# Designing a nanobody against a Lokiarchaeota GP-PDE domain

The target was a GP-PDE domain-containing protein from Candidatus Lokiarchaeota archaeon.

Target sequence: MKKISLYIGHRGTLVDYDENTLEAFDIAINSGANCIEIDVRRTKDKELLVFHDKTLARTIKGRGKLRNLTYGDVKNLKTKLRNQKIPLLEESMDFITNRTQLLVHLKDERIYKEVLNLIAKKGVLRNCTISGSDFNKLNRYKKTFRPIKTCFNITKGRGLDLNKFVEKGLRKNLKNIPDMINLRSDLISNQFIKACQINDIKSLAWSFLGYKKPLQIIKCLVDNQIDGILFDDYHNLEIIRKN

Starting nanobody, numbered sequentially rather than by an antibody scheme: QVQLQESGGGLVQAGGSLRLSCAASERKFRFYLRGWFRQGPGKEREFAAAINYFGDHIYYADSVKGRFTISRDNDKNTVYLQMNSLKPDDTAVYYCAAAKNGPRGGVPKPEEYDYWGQGTQVTVSS

Here is the predicted structure of the unmutated complex.
Amino acid sequence: MKKISLYIGHRGTLVDYDENTLEAFDIAINSGANCIEIDVRRTKDKELLVFHDKTLARTIKGRGKLRNLTYGDVKNLKTKLRNQKIPLLEESMDFITNRTQLLVHLKDERIYKEVLNLIAKKGVLRNCTISGSDFNKLNRYKKTFRPIKTCFNITKGRGLDLNKFVEKGLRKNLKNIPDMINLRSDLISNQFIKACQINDIKSLAWSFLGYKKPLQIIKCLVDNQIDGILFDDYHNLEIIRKN
Amino acid sequence: QVQLQESGGGLVQAGGSLRLSCAASERKFRFYLRGWFRQGPGKEREFAAAINYFGDHIYYADSVKGRFTISRDNDKNTVYLQMNSLKPDDTAVYYCAAAKNGPRGGVPKPEEYDYWGQGTQVTVSS
């Protein structure tokens, strides 16, 4: 089996543990992850938390939209599966970047500078990649916060169309191309992987829990030279890394 | 310069108990997998015990299981090895170690650990 360069724990892991918790990061790293992906949102009072949804109800013993709640409202709430707290971004950065690489998914267009300033303050720009769905904004912030790496989430992204990218690539003279492009696994083609290779961009794949046999899909992508996988299940990460 | 520092070694009679400590000065070690290895006279260094950041994943070598207990205090950045029912075969230099990543399945191996202490002698007399 061919090797990939990025073994990414998706929100740490999505199985057996609560996503986006220190426990989920720990088990993914101990299973061989060389990068952890986290989601970042902001509370009403501007605290940066590691959290995926706009609302609490899916993963937290609690209700409401995170943007309408203060940190004081949420700091004592617990996750549904393992009774863990919602982590602060800063404590998650300390936990992860002392051990491996960090991929920060910016869920809100208004937090890019705030998050990047924190990464710079912590001295971990070289350890971090930021990802988002706004191609032009990512390129602008890469220029400002060198040497931060960038990942464009092209599945629902703006500013770079998937079909145009696959057919036409990027202009050769663009200096601020993304370092990575992340695409939902069911949309990946060999042409997409080759377009990434031609443009010196790492190809990443996400979303595997919906398959009957996620591991077989992952193995197929690896054989077709995908550069990285966002693993939903740390067991599959361990199996693929072992190869 | 920055070290993992073992303490608590010494001479003890068979059937006795001893508690080893491993203090780390750098804050990064509080996040790492921490463990103990030992090397008896004329033997290769062998795994004894390891514990993750949360203390919910603990590993023991079969030779010490049930007699040794590993624990950690993350606020003090210190790991402990409580050794009970000691046997002459437990005589060894005990090393604490730390790893950024956990073991990749099976028994933890020395090459998976990035940092090592200087060791402390434990001697079990009959």

All structures here were computed, and the effect of each replacement was inferred from those predictions rather than measured.

## The CDR loops

The first mutant combined N101L and P103L in the nanobody's CDR3, and was predicted to bind more weakly than the starting design. Both replacements added hydrophobic bulk, and one removed a proline that restricts the loop's shape. Neither design had a reliable placement on the target, so contacts could not explain the difference. The starting design remained the incumbent, the best design so far.

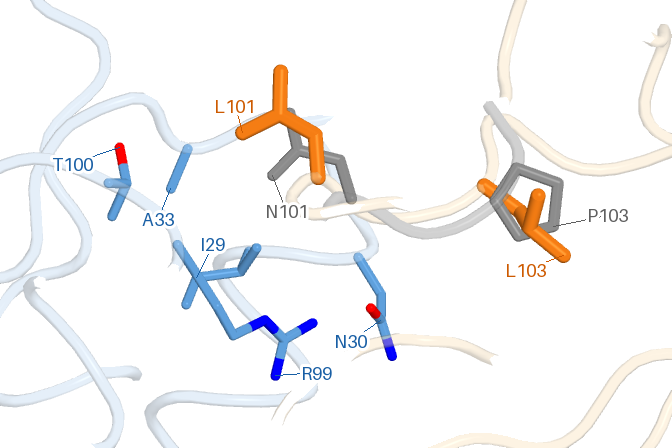
N101L and P103L near target Ile29, Asn30 and Arg99, with old side chains in gray, new ones in orange and target residues in blue. Throughout, dashed lines are the polar contacts of just the one model drawn; the description keeps to bonds found in a majority of the models.

With Y32F in CDR1 and I58T in CDR2, the modelled interaction got stronger. The nanobody now took up a definite position, with its Phe32 resting against target Asn98 and Arg99, while Thr58 made no consistent contact. Losing the tyrosine hydroxyl may have let the ring sit more comfortably along those side chains, but the replacements arrived together and neither can be given the credit. Both were carried forward.

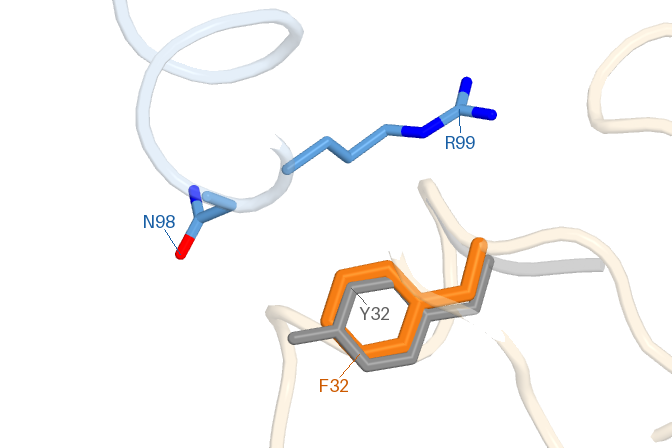
Y32F with target Asn98 and Arg99.

Next came G102D in CDR3, which improved predicted binding. The nanobody's Gly102 had only grazed target Ile29 and Asn30, whereas Asp102 formed a backbone hydrogen bond to Asn30. The whole nanobody also shifted. Its Phe54 gained contact with target Phe95, and its Arg104 settled against target Ile27 and formed a salt bridge with Glu238.

In exchange, the nanobody gave up a backbone hydrogen bond from Phe31 to target Arg99, a hydrogen bond from Asn52 to target Asp26, and a salt bridge from Asp56 to target Arg82. The benefit may therefore have come from the new seating more than from the aspartate's charge. This mutant became the incumbent.

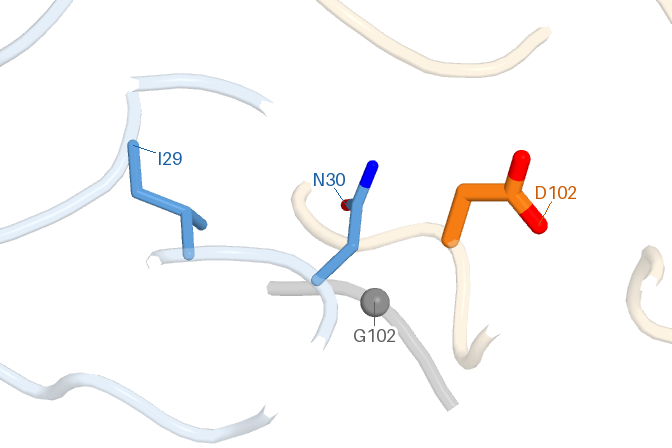
G102D with target Ile29 and Asn30.

## CDR1 and CDR2 around target Phe95

Pairing Y53D in CDR2 with D102P in CDR3 sharply reduced predicted binding. In the incumbent, Tyr53 lay against target Phe95 and Asp102 made the backbone hydrogen bond to target Asn30; the mutant could not be placed with any certainty. Aspartate is a poor partner for a hydrophobic ring, while proline lacks a backbone NH and constrains the loop. Either could have been responsible, and neither was kept.

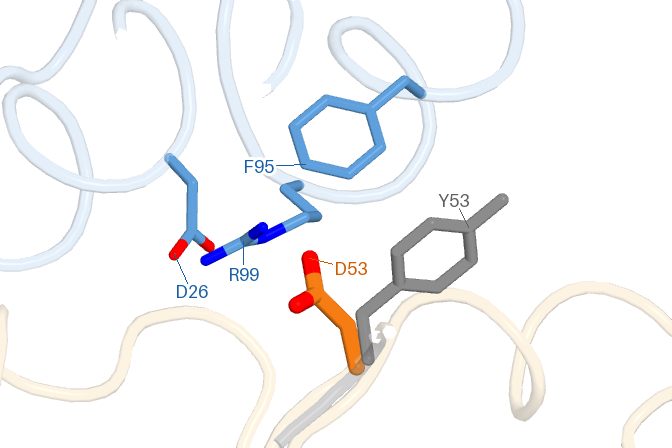
Y53D, laid onto the earlier design's pose, with target Asp26, Phe95 and Arg99.

The single CDR2 replacement F54V made the modelled interaction much weaker. The nanobody's Phe54 had spanned target Leu22, Glu23, Asp26 and Phe95, bridging two helical stretches, and with valine there was no longer a dependable pose. Valine is hydrophobic too, so the likely problem was reach: a short, branched side chain cannot cover the same surface as a ring.

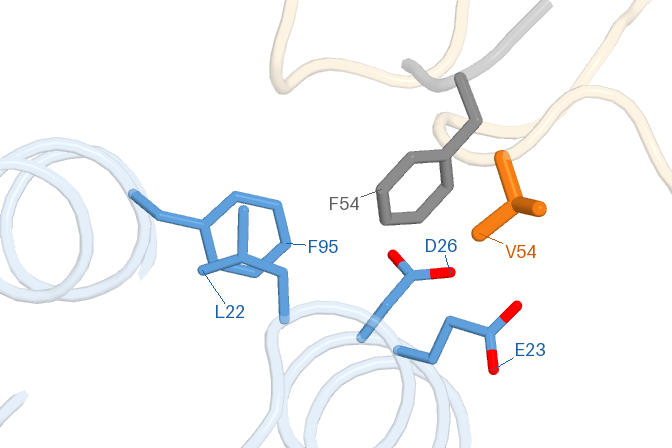
F54V with target Leu22, Glu23, Asp26 and Phe95.

A mutant carrying F31K in CDR1 and F54A in CDR2 was predicted to bind far more weakly. It removed both the Phe54 ring and that of Phe31, which had lain across target Asp94, Phe95 and Asn98, and no clear binding arrangement remained. Target Phe95 thus lost two aromatic partners at once. The alanine result was consistent with the valine one, although the lysine's share could not be separated out.

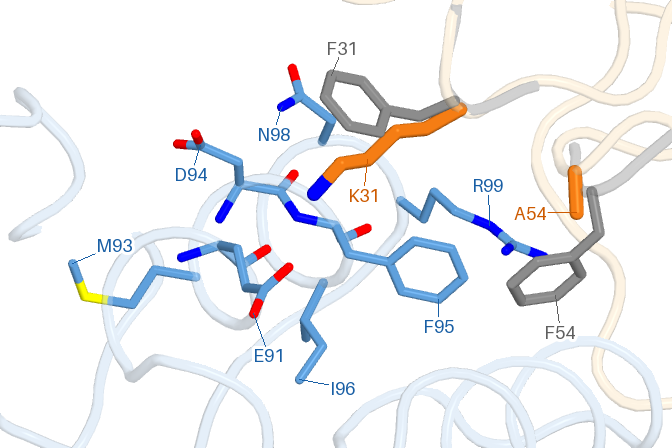
F54A and F31K, laid onto the earlier design's pose, with target residues including Asp94, Phe95, Asn98 and Arg99.

Predicted binding fell steeply with F32T in CDR1. The incumbent's Phe32 leaned on target Asn98 and Arg99, but the threonine mutant found no settled position. Polar residues can make good packing partners: an amide or a guanidinium group offers a flat face to an aromatic ring, and arginine also has a long aliphatic stem. Threonine was probably too small to use such surfaces.

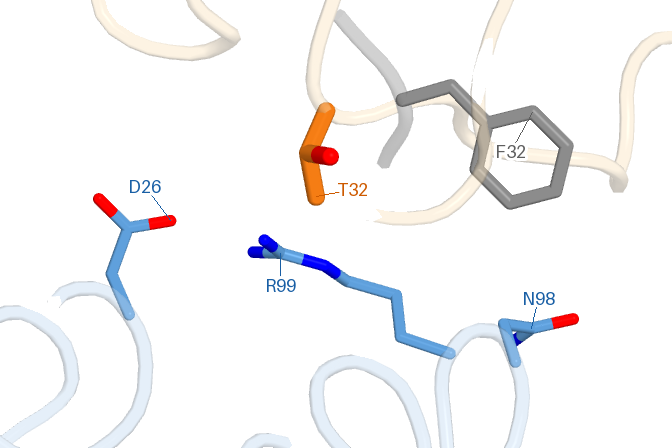
F32T, laid onto the earlier design's pose, with target Asp26, Asn98 and Arg99.

When Y53K was tried in CDR2, the modelled interaction weakened greatly. Tyr53 had been in contact with target Phe95, and with lysine the placement became uncertain. A charged group near that hydrophobic ring may be costly to strip of water, and target Arg99 nearby could repel it. The incumbent kept its tyrosine.

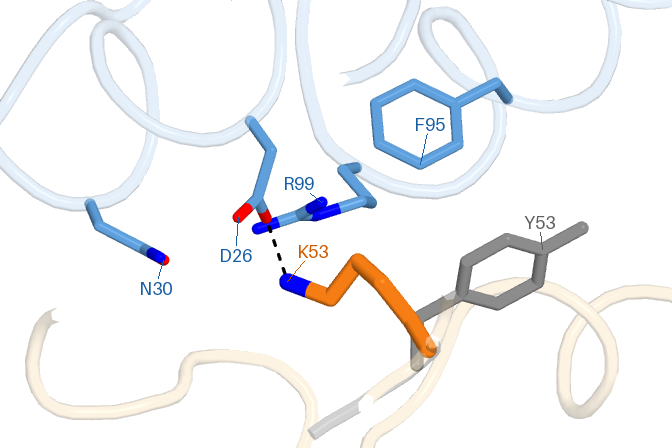
Y53K with target Asp26, Asn30, Phe95 and Arg99.

## CDR3 and the nanobody's Phe31

N101L returned, this time alone, and predicted binding was much reduced. The nanobody's Asn101 had only brushed target Ile29, Asn30 and Arg99, yet the leucine mutant had no reliable pose. Such light contacts do not explain so large an effect. Asparagine may help shape CDR3, since it tolerates backbone angles that leucine disfavors.

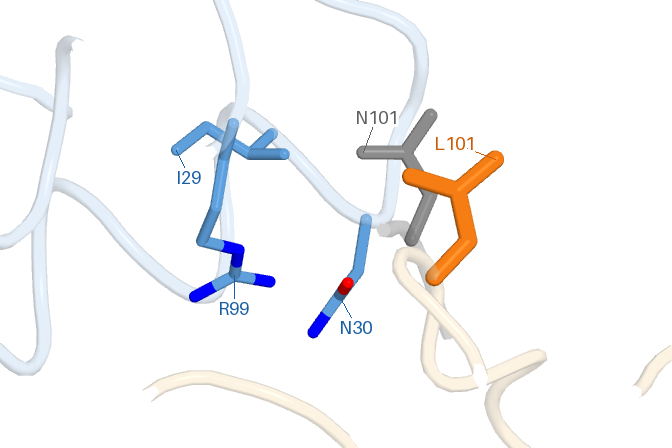
N101L with target Ile29, Asn30 and Arg99.

The combination of F31K in CDR1 and R104W in CDR3 was predicted to bind much more weakly than the incumbent. Phe31's packing against target Asp94, Phe95 and Asn98 was at stake, along with Arg104's contact with target Ile27 and its salt bridge to Glu238. The mutant lacked a convincing placement. Tryptophan offers hydrophobic surface but cannot replace the positive charge, though the lysine alone might have accounted for the loss.

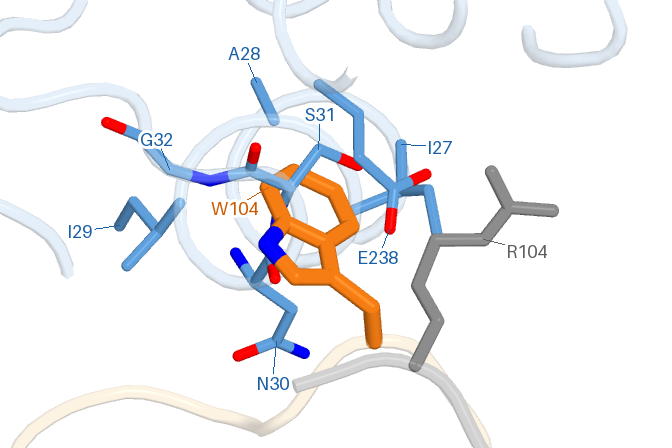
R104W, laid onto the earlier design's pose, with target residues including Ile27, Asn30 and Glu238.

On its own, F31W also left the modelled interaction far weaker. Where the nanobody's Phe31 had fitted against target Asp94, Phe95 and Asn98, tryptophan gave no well-defined complex. Being aromatic was apparently not enough. The larger indole may not fit the space that a phenyl ring occupies, which suggests that this site selects for shape as well as chemistry.

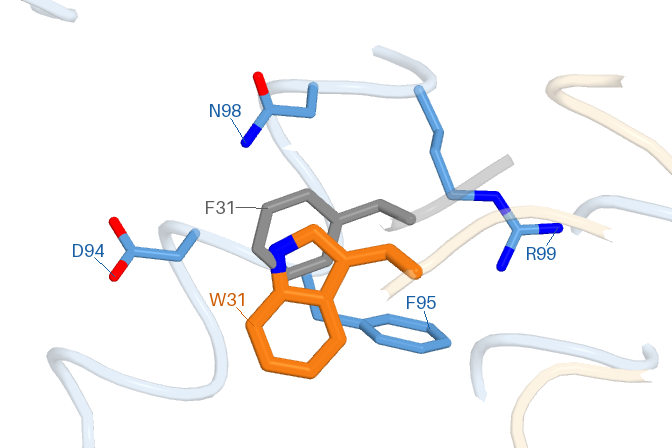
F31W with target Asp94, Phe95, Asn98 and Arg99.

Replacing the same CDR1 and CDR3 positions with glycine, as F31G and R104G, brought a large drop in predicted binding. This deleted the ring beside target Phe95 and the side chain that reached target Ile27 and Glu238, and the nanobody no longer docked in a definite way. Glycine may also have loosened both loops. With both changed together, the mutant did not show how much Arg104 mattered by itself.

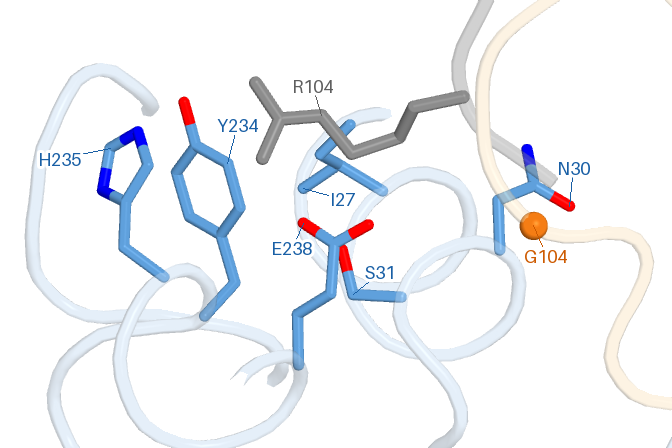
R104G, laid onto the earlier design's pose, with target residues including Ile27, Tyr234 and Glu238.

## The nanobody's positions 53 and 31

The CDR2 mutant Y53V was predicted to bind more tightly. Val53 packed against target Phe95 just as Tyr53 had, so a change of partners did not explain the gain. Perhaps a compact hydrophobic group supplies the useful contact with less crowding. That reading fits the earlier results, in which lysine alone and aspartate in a double mutant both put a charge here and lost the pose. Y53V joined the incumbent.

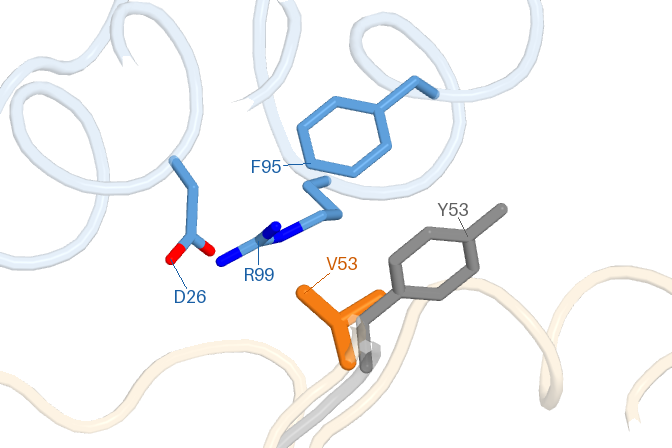
Y53V with target Asp26, Phe95 and Arg99.

With F31D in CDR1, predicted binding was greatly reduced. The nanobody's Phe31 had covered target Asp94, Phe95 and Asn98, and the aspartate mutant could not be positioned reliably. It removed the ring and would have placed a negative charge near target Asp94. Repulsion may have contributed, but tryptophan and the lysine-bearing mutants had also fared poorly, so losing phenylalanine's fit was the simpler common explanation.

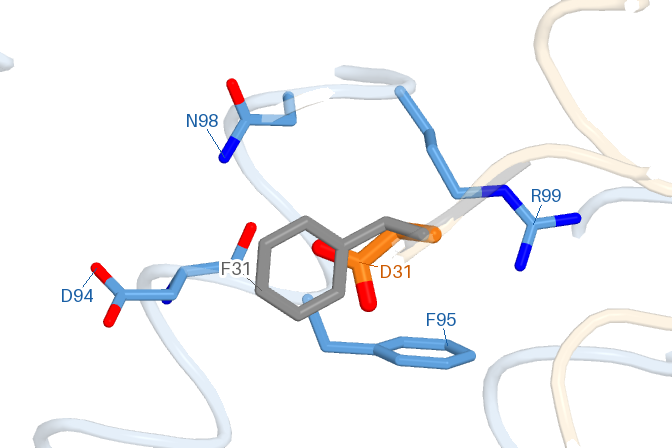
F31D, laid onto the earlier design's pose, with target Asp94, Phe95, Asn98 and Arg99.

## CDR3 at target Asn30

Two CDR3 replacements, D102G and G105K, together strengthened the modelled interaction. The restored Gly102 kept the backbone hydrogen bond to target Asn30, showing that this bond did not need aspartate. Position 105 had no steady contact as either glycine or lysine, while the nanobody's Asn101 gained packing against target Ile29.

The loop may have settled into a better shape, or its more positive charge may have suited the acidic residues on this face of the target. Neither replacement was tested alone in this background, and both were carried forward.

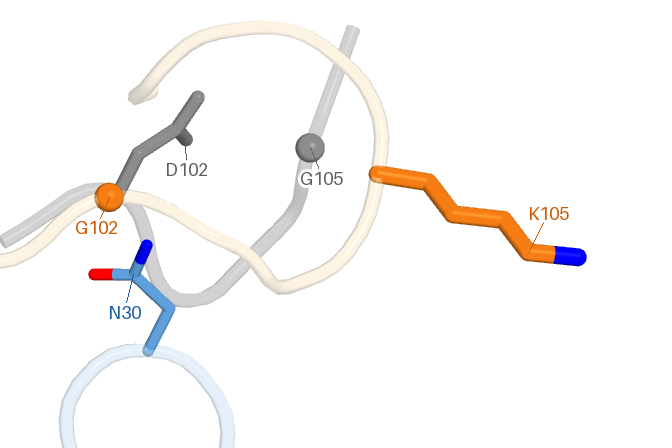
D102G and G105K with target Asn30.

The modelled interaction became much weaker with G102L. Leu102 still made the backbone hydrogen bond to target Asn30, so that contact did not account for the decline. Both glycine and aspartate had been accommodated here, and both suit tight turns. A bulky hydrophobic side chain may have strained or crowded the loop.

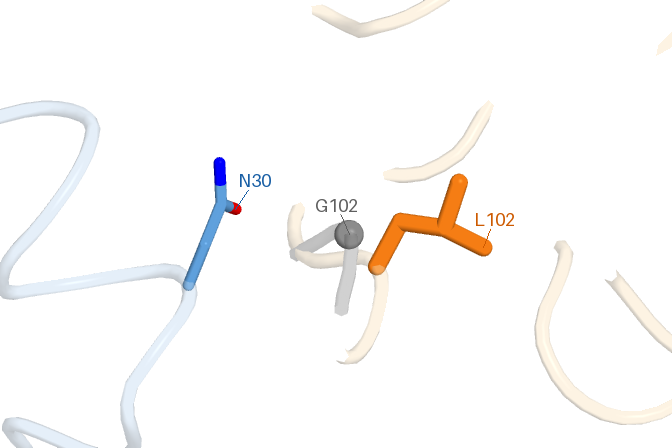
G102L with target Asn30.

F31G in CDR1 together with G102R in CDR3 was predicted to bind far more weakly. The incumbent had Phe31 against target Asp94, Phe95 and Asn98, and Gly102 bonded to target Asn30; the mutant had no trustworthy pose. Removing the ring and enlarging position 102 each echoed an earlier loss, so the cause could not be assigned to either. The incumbent stood.

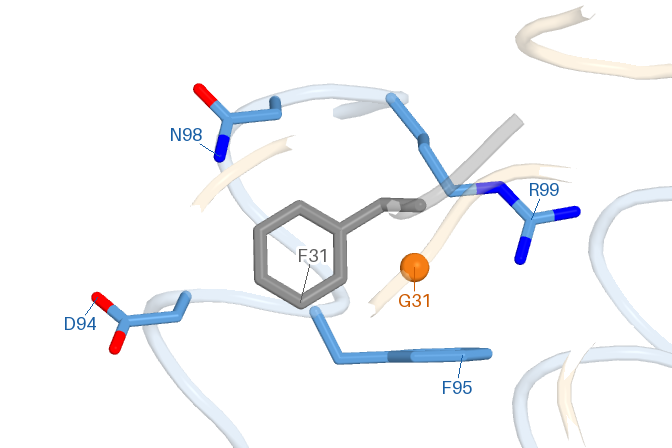
F31G with target Asp94, Phe95, Asn98 and Arg99.

## What this target wants from a binder

The best design carried Y32F, Y53V, I58T and G105K, with position 102 back at its original glycine. It had a confidently modelled interface and was predicted to bind far more tightly than the starting nanobody.

Final sequence: QVQLQESGGGLVQAGGSLRLSCAASERKFRFFLRGWFRQGPGKEREFAAAINVFGDHTYYADSVKGRFTISRDNDKNTVYLQMNSLKPDDTAVYYCAAAKNGPRKGVPKPEEYDYWGQGTQVTVSS

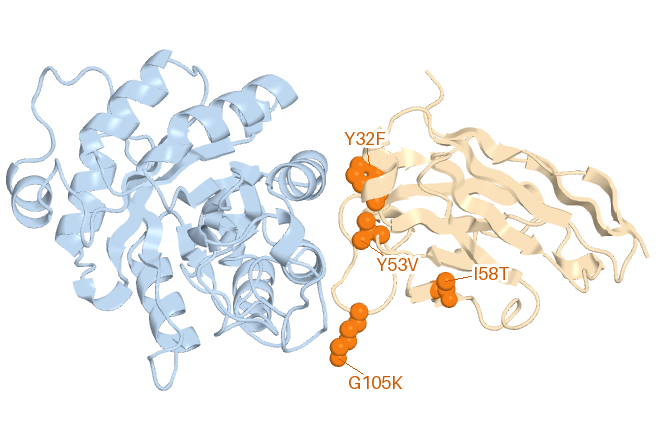
The final complex, with the target in pale blue, the nanobody in pale orange and side chains that differ from the start as orange spheres.

The predictions favor a hydrophobic cluster around target Phe95, built from the nanobody's Phe31, Val53 and Phe54. Phenylalanine was preferred at 31 and 54, and a small, uncharged side chain at 53. Next to that cluster, they favor a phenyl ring at nanobody position 32 against target Asn98 and Arg99. The nanobody's Lys28 also touched target Asn98, and its Lys100 packed on and made a backbone hydrogen bond to target Arg99, though neither lysine was varied.

In CDR3, the predictions favor a loop that brings its backbone to target Asn30, with Asn101 beside target Ile29 and a small residue at 102. Arg104 made a further backbone hydrogen bond with target Asn30, packed against Ile27, Tyr234 and Glu238, and paired its charge with Glu238. A long, positive side chain looks well suited there, although it was only ever replaced in double mutants.

The models argue against shrinking the nanobody's rings at 32 and 54, enlarging or charging position 31, charging position 53, and putting leucine at 101 or 102. One possible weakness went untested: the nanobody's Asp56 still sat close to the like-charged target Glu23.